Mutations in a nanobody designed against a bacterial glyoxalase-family protein

The target was a bacterial glyoxalase/fosfomycin resistance/dioxygenase domain-containing protein.

Target sequence: MSLLASQQLKVFVPARDYAVSQQFYRALGFLQEDEVGHVTCFRHGAQCAFLLQDFYVRELAENLMLHLWVDDADAWWQHVHDSELTMHFQVTCSAPEDRPWGARDFTLHDPSGVLWRIGHPL

Starting nanobody (VHH), numbered sequentially along the chain: QVKLEESGGGSVQAGGSLRLSCAASGHIGRILTMGWFRQVPGKEREGVARILPTVDKPWYADSVRDRFTISQDNAKNTVYLQMNSLKLEDTAIYYCTLVGYGVRNPGRRIEVWGQGTQVTVSS

Modelled complex:
């Protein structure tokens, strides 16, 4: 047992419209937990979680980038497409591409302008 | 094995209202999207109204925004389209559609289209 053992690292994610962002992340596939102090934890699997804040500054949101490493980026992209997320939330999503640095990924903006990069290693 | 039961179409004078209903039955694991496309004979299909059932998030085409309202009854896997202030150009065959995942293989995509419901608007 390490004295410096850690359990999770979570990032705070701003929301221009807290209720809309909650809908977006549920539709994307995250599990919404109970709200505590104007912050809601969103979880995916055992190791992936973030804290959605009812707080917004444009420069914070538009300069925040999150990297989600997944088993199959194409399956995630297909889910975004099949869920019609870009249409319902007026957000942008790129197509998956193989990158020179040995990953296959795509980009997705959330409703507040936060950039997600979702990929898997080649 | 998944079926869509459509109802509520018919004829109405311009300015009138109709309500469409679409109930999904069969072995549905998860519904991602549900709603309506429409088609005027000789033209391409166009989206009318869609809903994300899990988050109750509607989408509307610009041509019907503020006149049509999509809603749902999650317990019955049913969606409704309230069509108000109907215009001649709303005359079309309305198709209920559903995209989702199967029960036994949650990764297997399913896409189902109804048989279509005629809506006719006259002056």
């Amino acid at each position: 047992m390490s004295l410096l053992a850690s359990q999770q690292l979570k990032v705070f994610v701003p929301a221009r419209d807290y209720a809309v962002s909650q809908q977006f992340y549920r539709a994307l596939g995250f599990l919404q937990e109970d709200e505590v102090g104007h912050v809601t934890c969103f979880r995916h699997g055992a190791q992936c979680a973030f804290l959605l804040q009812d707080f917004y500054v444009r420069e914070l949101a538009e300069n925040l980038m999150l990297h989600l490493w997944v088993d199959d980026a194409d399956a995630w992209w297909q889910h975004v497409h099949d869920s019609e997320l870009t249409m319902h939330f007026q957000v942008t999503c790129s197509a998956p591409e193989d990158r020179p640095w040995g990953a296959r990924d795509f980009t997705l903006h959330d409703p507040s302008g936060v950039l997600w990069r979702i990929g898997h290693p080649l | 094995q998944v079926k869509l039961e459509e109802s509520g179409g018919g004829s109405v004078q311009a300015g009138g209202s109709l309500r469409l209903s679409c109930a999904a039955s069969g072995h549905i694991g998860r519904i991602l999207t549900m709603g309506w496309f429409r088609q005027v004979p000789g033209k391409e299909r166009e989206g009318v109204a869609r809903i994300l059932p899990t988050v109750d998030k509607p989408w509307y085409a610009d041509s019907v925004r503020d006149r049509f309202t999509i809603s749902q009854d999650n317990a019955k896997n049913t969606v409704y389209l309230q069509m108000n202030s109907l215009k001649l150009e709303d005359t079309a065959i309305y198709y209920c559609t559903l995209v989702g995942y199967g029960v036994r293989n949650p990764g297997r995509r399913i896409e189902v289209w109804g048989q279509g419901t005629q809506v006719t608007v006259s002056s």

All structures and outcomes here were predicted by computer, and none was tested experimentally.

The first candidate, Y101N in CDR3, ranked worse than the starting design. The binder's Y101 had made a hydrogen bond to target H79, whereas N101 kept no consistent contact with the target. Asparagine can also form hydrogen bonds, but it was probably too short to span the gap. The starting design remained the incumbent.

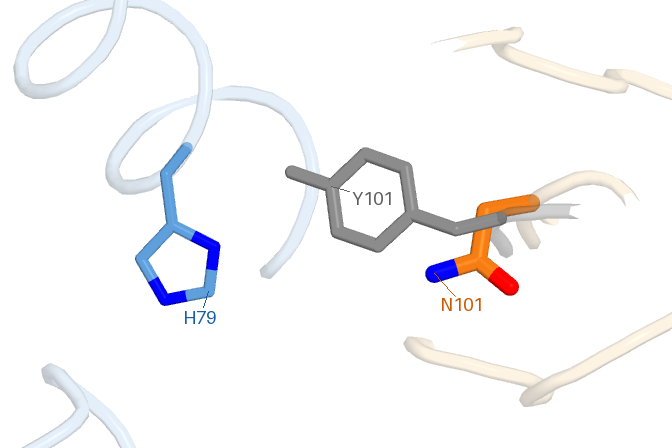
Y101N beside target H79, with the old side chain in gray, the new one in orange and the target in blue. Only one of the repeated predictions is pictured each time, with dashes for its possible hydrogen bonds; the discussion ignores those that don't recur across predictions.

R50N, in CDR2, was predicted to be strongly deleterious. R50 had formed a salt bridge with target E84 and rested against target M87; with asparagine there, the nanobody could not be placed reliably on the target. A short, neutral amide offers neither the reach nor the charge of arginine, which suggested that the pairing with E84 helped anchor the complex.

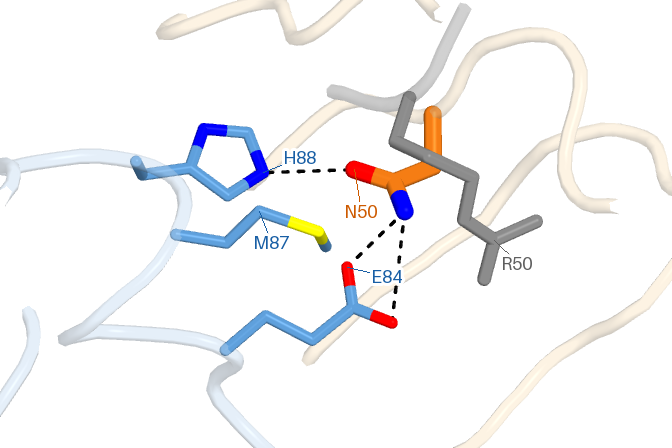
R50N with target residues E84, M87 and H88.

The next candidate, R30Q+D56Y, changed CDR1 and CDR2 together and ranked far worse. Both original residues lay at the margin of the interface, R30 grazing target R26, A27 and H79, and D56 grazing target Q23. Even so, the double mutant had no dependable binding mode. Such light contacts did not explain the loss, and neither mutation could be singled out.

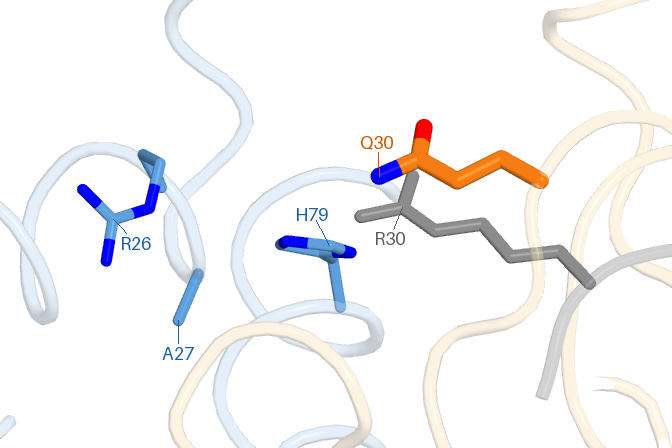
R30Q with target residues R26, A27 and H79.

In CDR3, R109Y was computed to be highly unfavorable. R109 had lain against target D82 and made a salt bridge with it, and the mutant's position on the target was left uncertain. Tyrosine is large but uncharged, so the likely cost was the loss of a positive partner for that carboxylate.

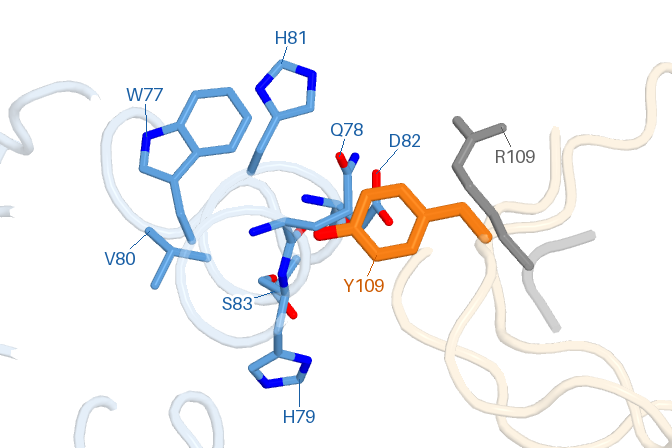
R109Y overlaid on the earlier design's pose, with target residues W77 through S83.

L52S, in CDR2, was expected to hurt badly. The leucine had packed against target H88, while the serine variant gave no trustworthy model of the complex. A small hydroxyl side chain presumably could not replace the nonpolar surface that had covered the histidine ring. The starting design was still the incumbent.

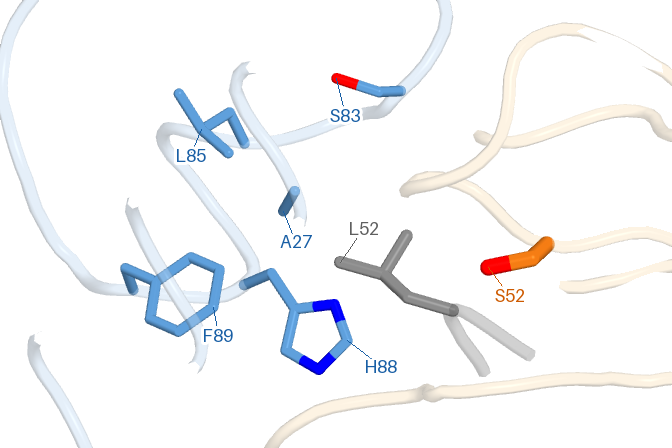
L52S with target residues A27, S83, L85, H88 and F89.

Y101R returned to CDR3 and was predicted to be beneficial. The tyrosine's hydrogen bond to target H79 gave way to packing and a salt bridge between R101 and target D82, the aspartate already paired with binder R109. In CDR1, T33 gained a hydrogen bond to target E84 and stopped packing against target S83. Taken with Y101N, this suggested that the bond to H79 could be given up when a long, positive side chain supplied a contact with the acidic surface instead. Y101R was carried forward in the new incumbent.

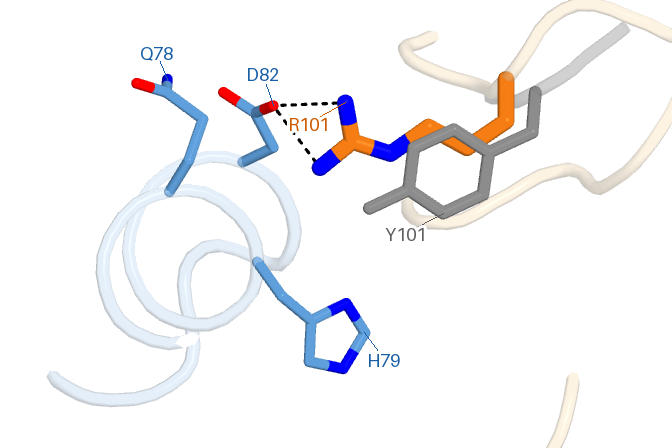
Y101R with target residues Q78, H79 and D82.

On that background, L52M ranked better. The CDR2 leucine had touched target H88 and F89; methionine kept both and also reached target A27, S83 and L85. Nearby, binder L32 and T33 came to rest against target S83, and T33 added a hydrogen bond to target H88. The longer, unbranched side chain appeared to fill a largely nonpolar recess between target helices more completely, a reading consistent with the poor showing of serine. The incumbent now carried L52M+Y101R.

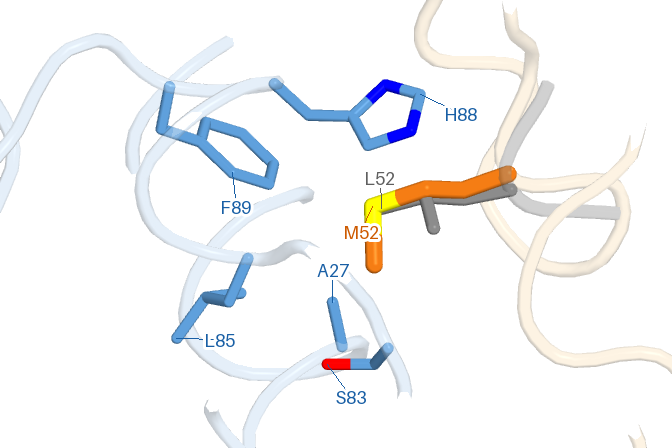
L52M with target residues A27, S83, L85, H88 and F89.

The CDR1 mutation L32I was computed to be very unfavorable. L32 had packed against target D82 and S83, but I32 retained only S83. Binder T33 lost its packing with target S83 and its hydrogen bond to target H88, and binder M52 lost target L85, although R50 gained packing with target E84. Because leucine and isoleucine are the same size, shape was the probable cause: branching next to the backbone may have displaced the neighboring residues.

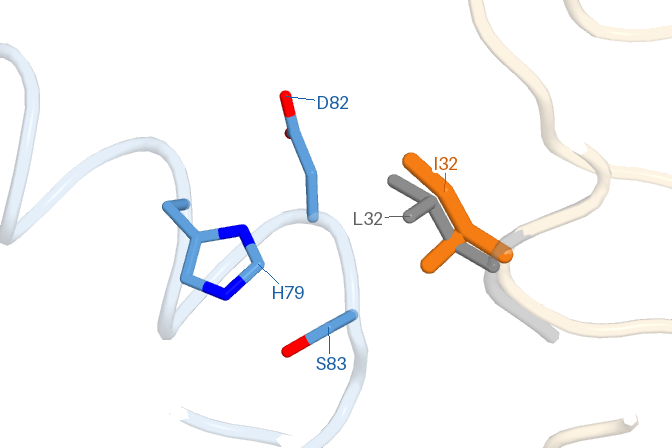
L32I with target residues H79, D82 and S83.

V55I, in CDR2, was expected to hurt. V55 had sat against target Q23, R26 and A27, with its backbone hydrogen-bonded to Q23. Isoleucine touched target Q23 and F89 but lacked the hydrogen bond and the contacts with R26 and A27. Binder M52 also lost target L85 and F89, and T33 lost its bond to target H88. One extra carbon seemed enough to change how the loop sat against the helix.

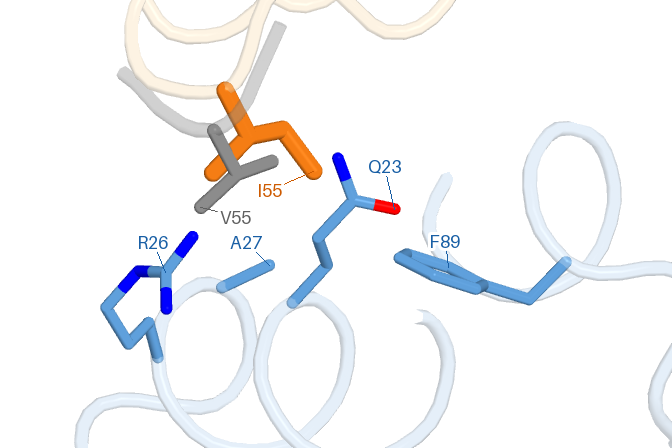
V55I with target residues Q23, R26, A27 and F89.

R50K+R109Y, spanning CDR2 and CDR3, ranked far below the incumbent. K50 preserved the salt bridge to target E84 and packed against it, but no longer met target M87. Y109 still touched target D82, without a salt bridge. Binder T33 meanwhile lost its packing with target S83 and E84 and its bond to H88. R109Y had already been very damaging alone in the starting design and might have accounted for the result, so the effect of lysine at position 50 remained unresolved.

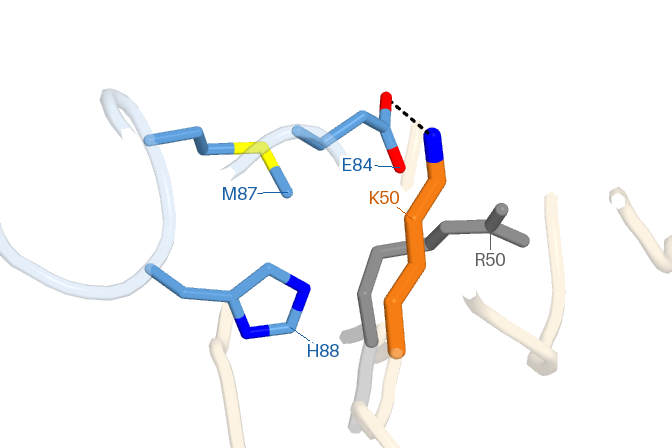
R50K with target residues E84, M87 and H88.

V55Y was predicted to be markedly deleterious. The tyrosine stayed against target R26 and A27 and made a hydrogen bond to the backbone of R26, but both of valine's interactions with target Q23 disappeared. Binder R101 gained a hydrogen bond to target H79, while M52 lost target L85. Both larger residues tried at position 55 had thus given up the backbone bond to Q23 and disturbed M52, suggesting that this part of CDR2 suited a compact side chain.

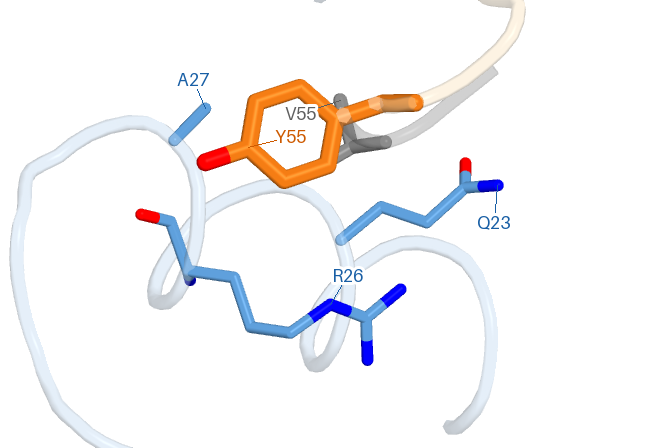
V55Y with target residues Q23, R26 and A27.

T33V+R108E, in CDR1 and CDR3, was computed to be favorable. T33 had packed against target S83 and E84 and hydrogen-bonded to target E84 and H88. Valine, similar in shape but lacking the hydroxyl, kept only the packing with E84. Position 108 had no persistent target contact before or after its charge reversal, and binder K57 lost its backbone hydrogen bond to target H88. The contacts did not explain the gain, and neither mutation was tested alone. Both were carried forward, making the incumbent T33V+L52M+Y101R+R108E.

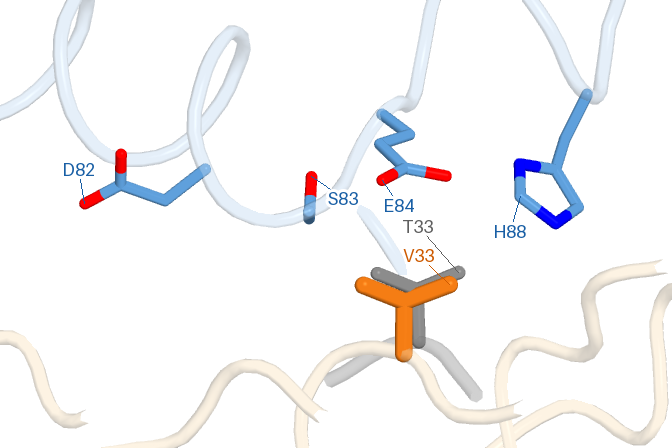
T33V with target residues D82, S83, E84 and H88.

The CDR2 pair I51P+V55I ranked far worse. I51 had only brushed target H88, while V55 had engaged target Q23, R26 and A27; the double mutant could not be positioned with any certainty. Proline removes a backbone hydrogen-bond donor and might have distorted the strand between binder R50 and M52. V55I had been unfavorable on its own, however, so the loss could not be assigned to proline alone.

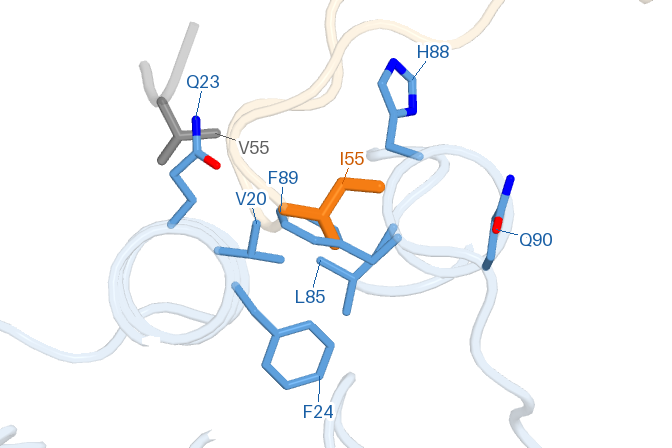
V55I overlaid on the earlier design's pose, with target residues including Q23, F24, H88 and F89.

L32Y was expected to hurt considerably. Where the CDR1 leucine had covered target D82 and S83, tyrosine made no lasting contact. Binder I31 picked up target H79, but M52 lost target L85 and F89, and V55 lost its packing with target Q23. The aromatic ring probably did not fit the space that leucine had occupied. As with L32I, the disturbance extended into CDR2.

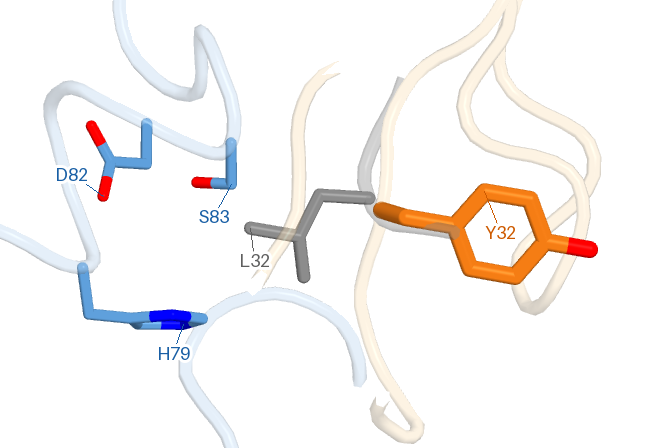
L32Y with target residues H79, D82 and S83.

L32Y+K57Y, across CDR1 and CDR2, was predicted to be severely deleterious. In the incumbent, L32 lay against target D82 and S83, and K57 against target H88 and F89. No reliable arrangement of the complex emerged with the two tyrosines. Since L32Y alone had been so costly, this candidate said little about tyrosine at position 57.

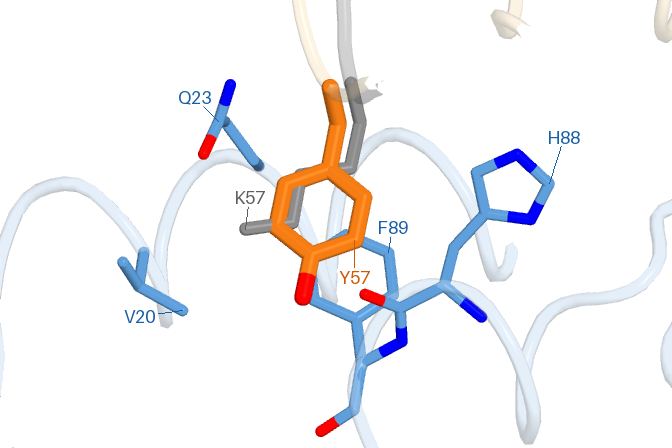
K57Y overlaid on the earlier design's pose, with target residues V20, Q23, H88 and F89.

The adjacent CDR2 mutations D56S+K57H ranked much worse. S56 skimmed target Q23 just as D56 had. H57 kept the lysine's packing with target H88 and F89, and added packing with Q23 and a backbone hydrogen bond to H88. These contacts did not account for the drop. Removing the charge at either position, or altering the loop's preferred shape, might have mattered.

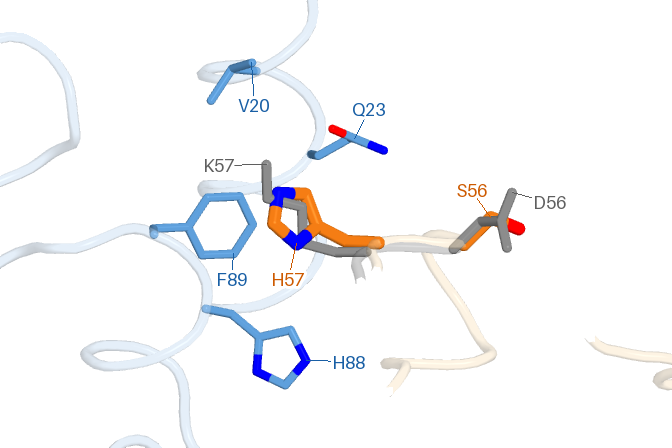
D56S+K57H with target residues V20, Q23, H88 and F89.

At the same positions, D56L+K57N was computed to be strongly unfavorable. L56 remained in only marginal contact with target Q23. N57 hydrogen-bonded to Q23 through both backbone and side chain, but gave up the packing against target H88 and F89. That lost packing may have contributed, although the previous candidate had kept it and also fared poorly. Every candidate that replaced binder D56 had ranked far worse, hinting at a structural role for the aspartate, but each had carried a second mutation.

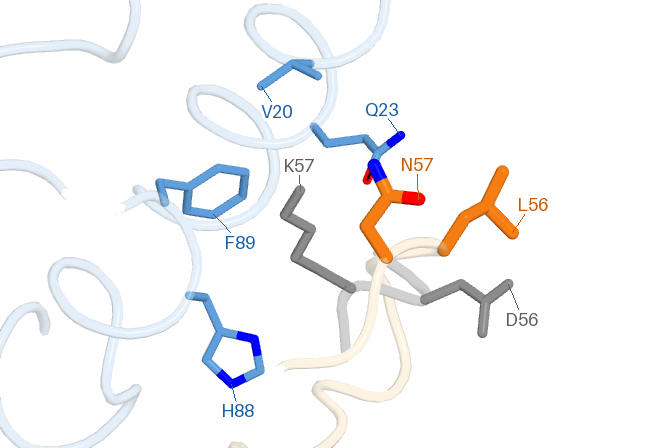
D56L+K57N with target residues V20, Q23, H88 and F89.

K57R alone was predicted to be roughly neutral. Arginine maintained the packing against target H88 and F89 and added hydrogen bonds to target Q23 and the backbone of H88. With binder D56 in place, either long, positive side chain seemed to serve, and the extra hydrogen bonds brought no clear benefit. The incumbent kept K57.

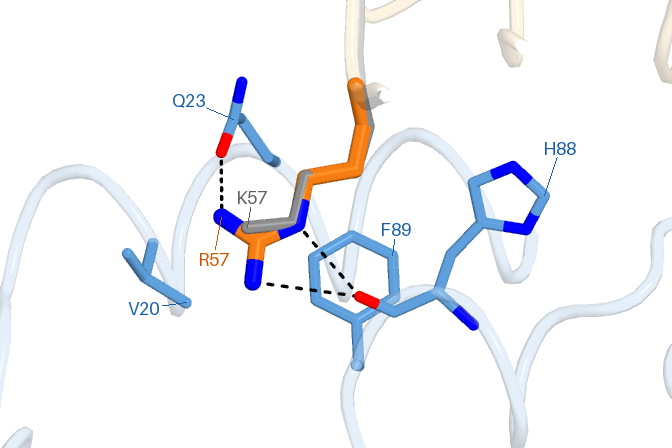
K57R with target residues V20, Q23, H88 and F89.

The best design overall was T33V+L52M+Y101R+R108E. It ranked far better than the starting nanobody, and its interface was predicted with confidence.

Final sequence: QVKLEESGGGSVQAGGSLRLSCAASGHIGRILVMGWFRQVPGKEREGVARIMPTVDKPWYADSVRDRFTISQDNAKNTVYLQMNSLKLEDTAIYYCTLVGRGVRNPGERIEVWGQGTQVTVSS

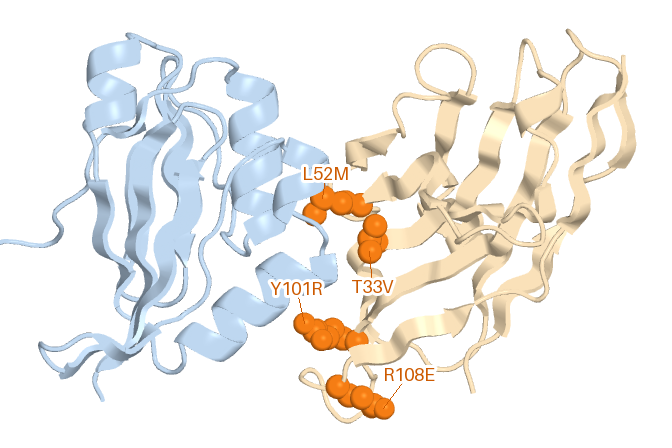
The whole final complex, with the target in pale blue, the binder in pale orange and the side chains that differ from the start as orange spheres.

The predictions favored a binder that met the target's acidic residues with long, positive side chains: R101 and R109 on target D82, and R50 on target E84. Beside these salt bridges they favored well-fitted nonpolar packing, with a flexible methionine at binder position 52 reaching target A27, S83, L85, H88 and F89. Leucine was preferred at position 32, against target D82 and S83, and a compact valine at 55, against target Q23, R26 and A27 with its backbone bonded to Q23. Lysine or arginine served at 57, along target H88 and F89. Binder W59 on target M87 and H88, and binder V99 on target D82, completed the interface but were never varied. T33V and R108E were supported only as a pair.

The predictions disfavored the neutral replacements tried for binder R50 and R109, short polar residues at 52 and 101, and isoleucine or tyrosine at 32 and 55. Replacing D56 or introducing proline at 51 also looked risky, though that evidence came only from double mutants. Extra hydrogen bonds were a poor guide on their own; the gains that could be traced to single mutations accompanied an added salt bridge to target D82 and fuller packing around target L85, H88 and F89.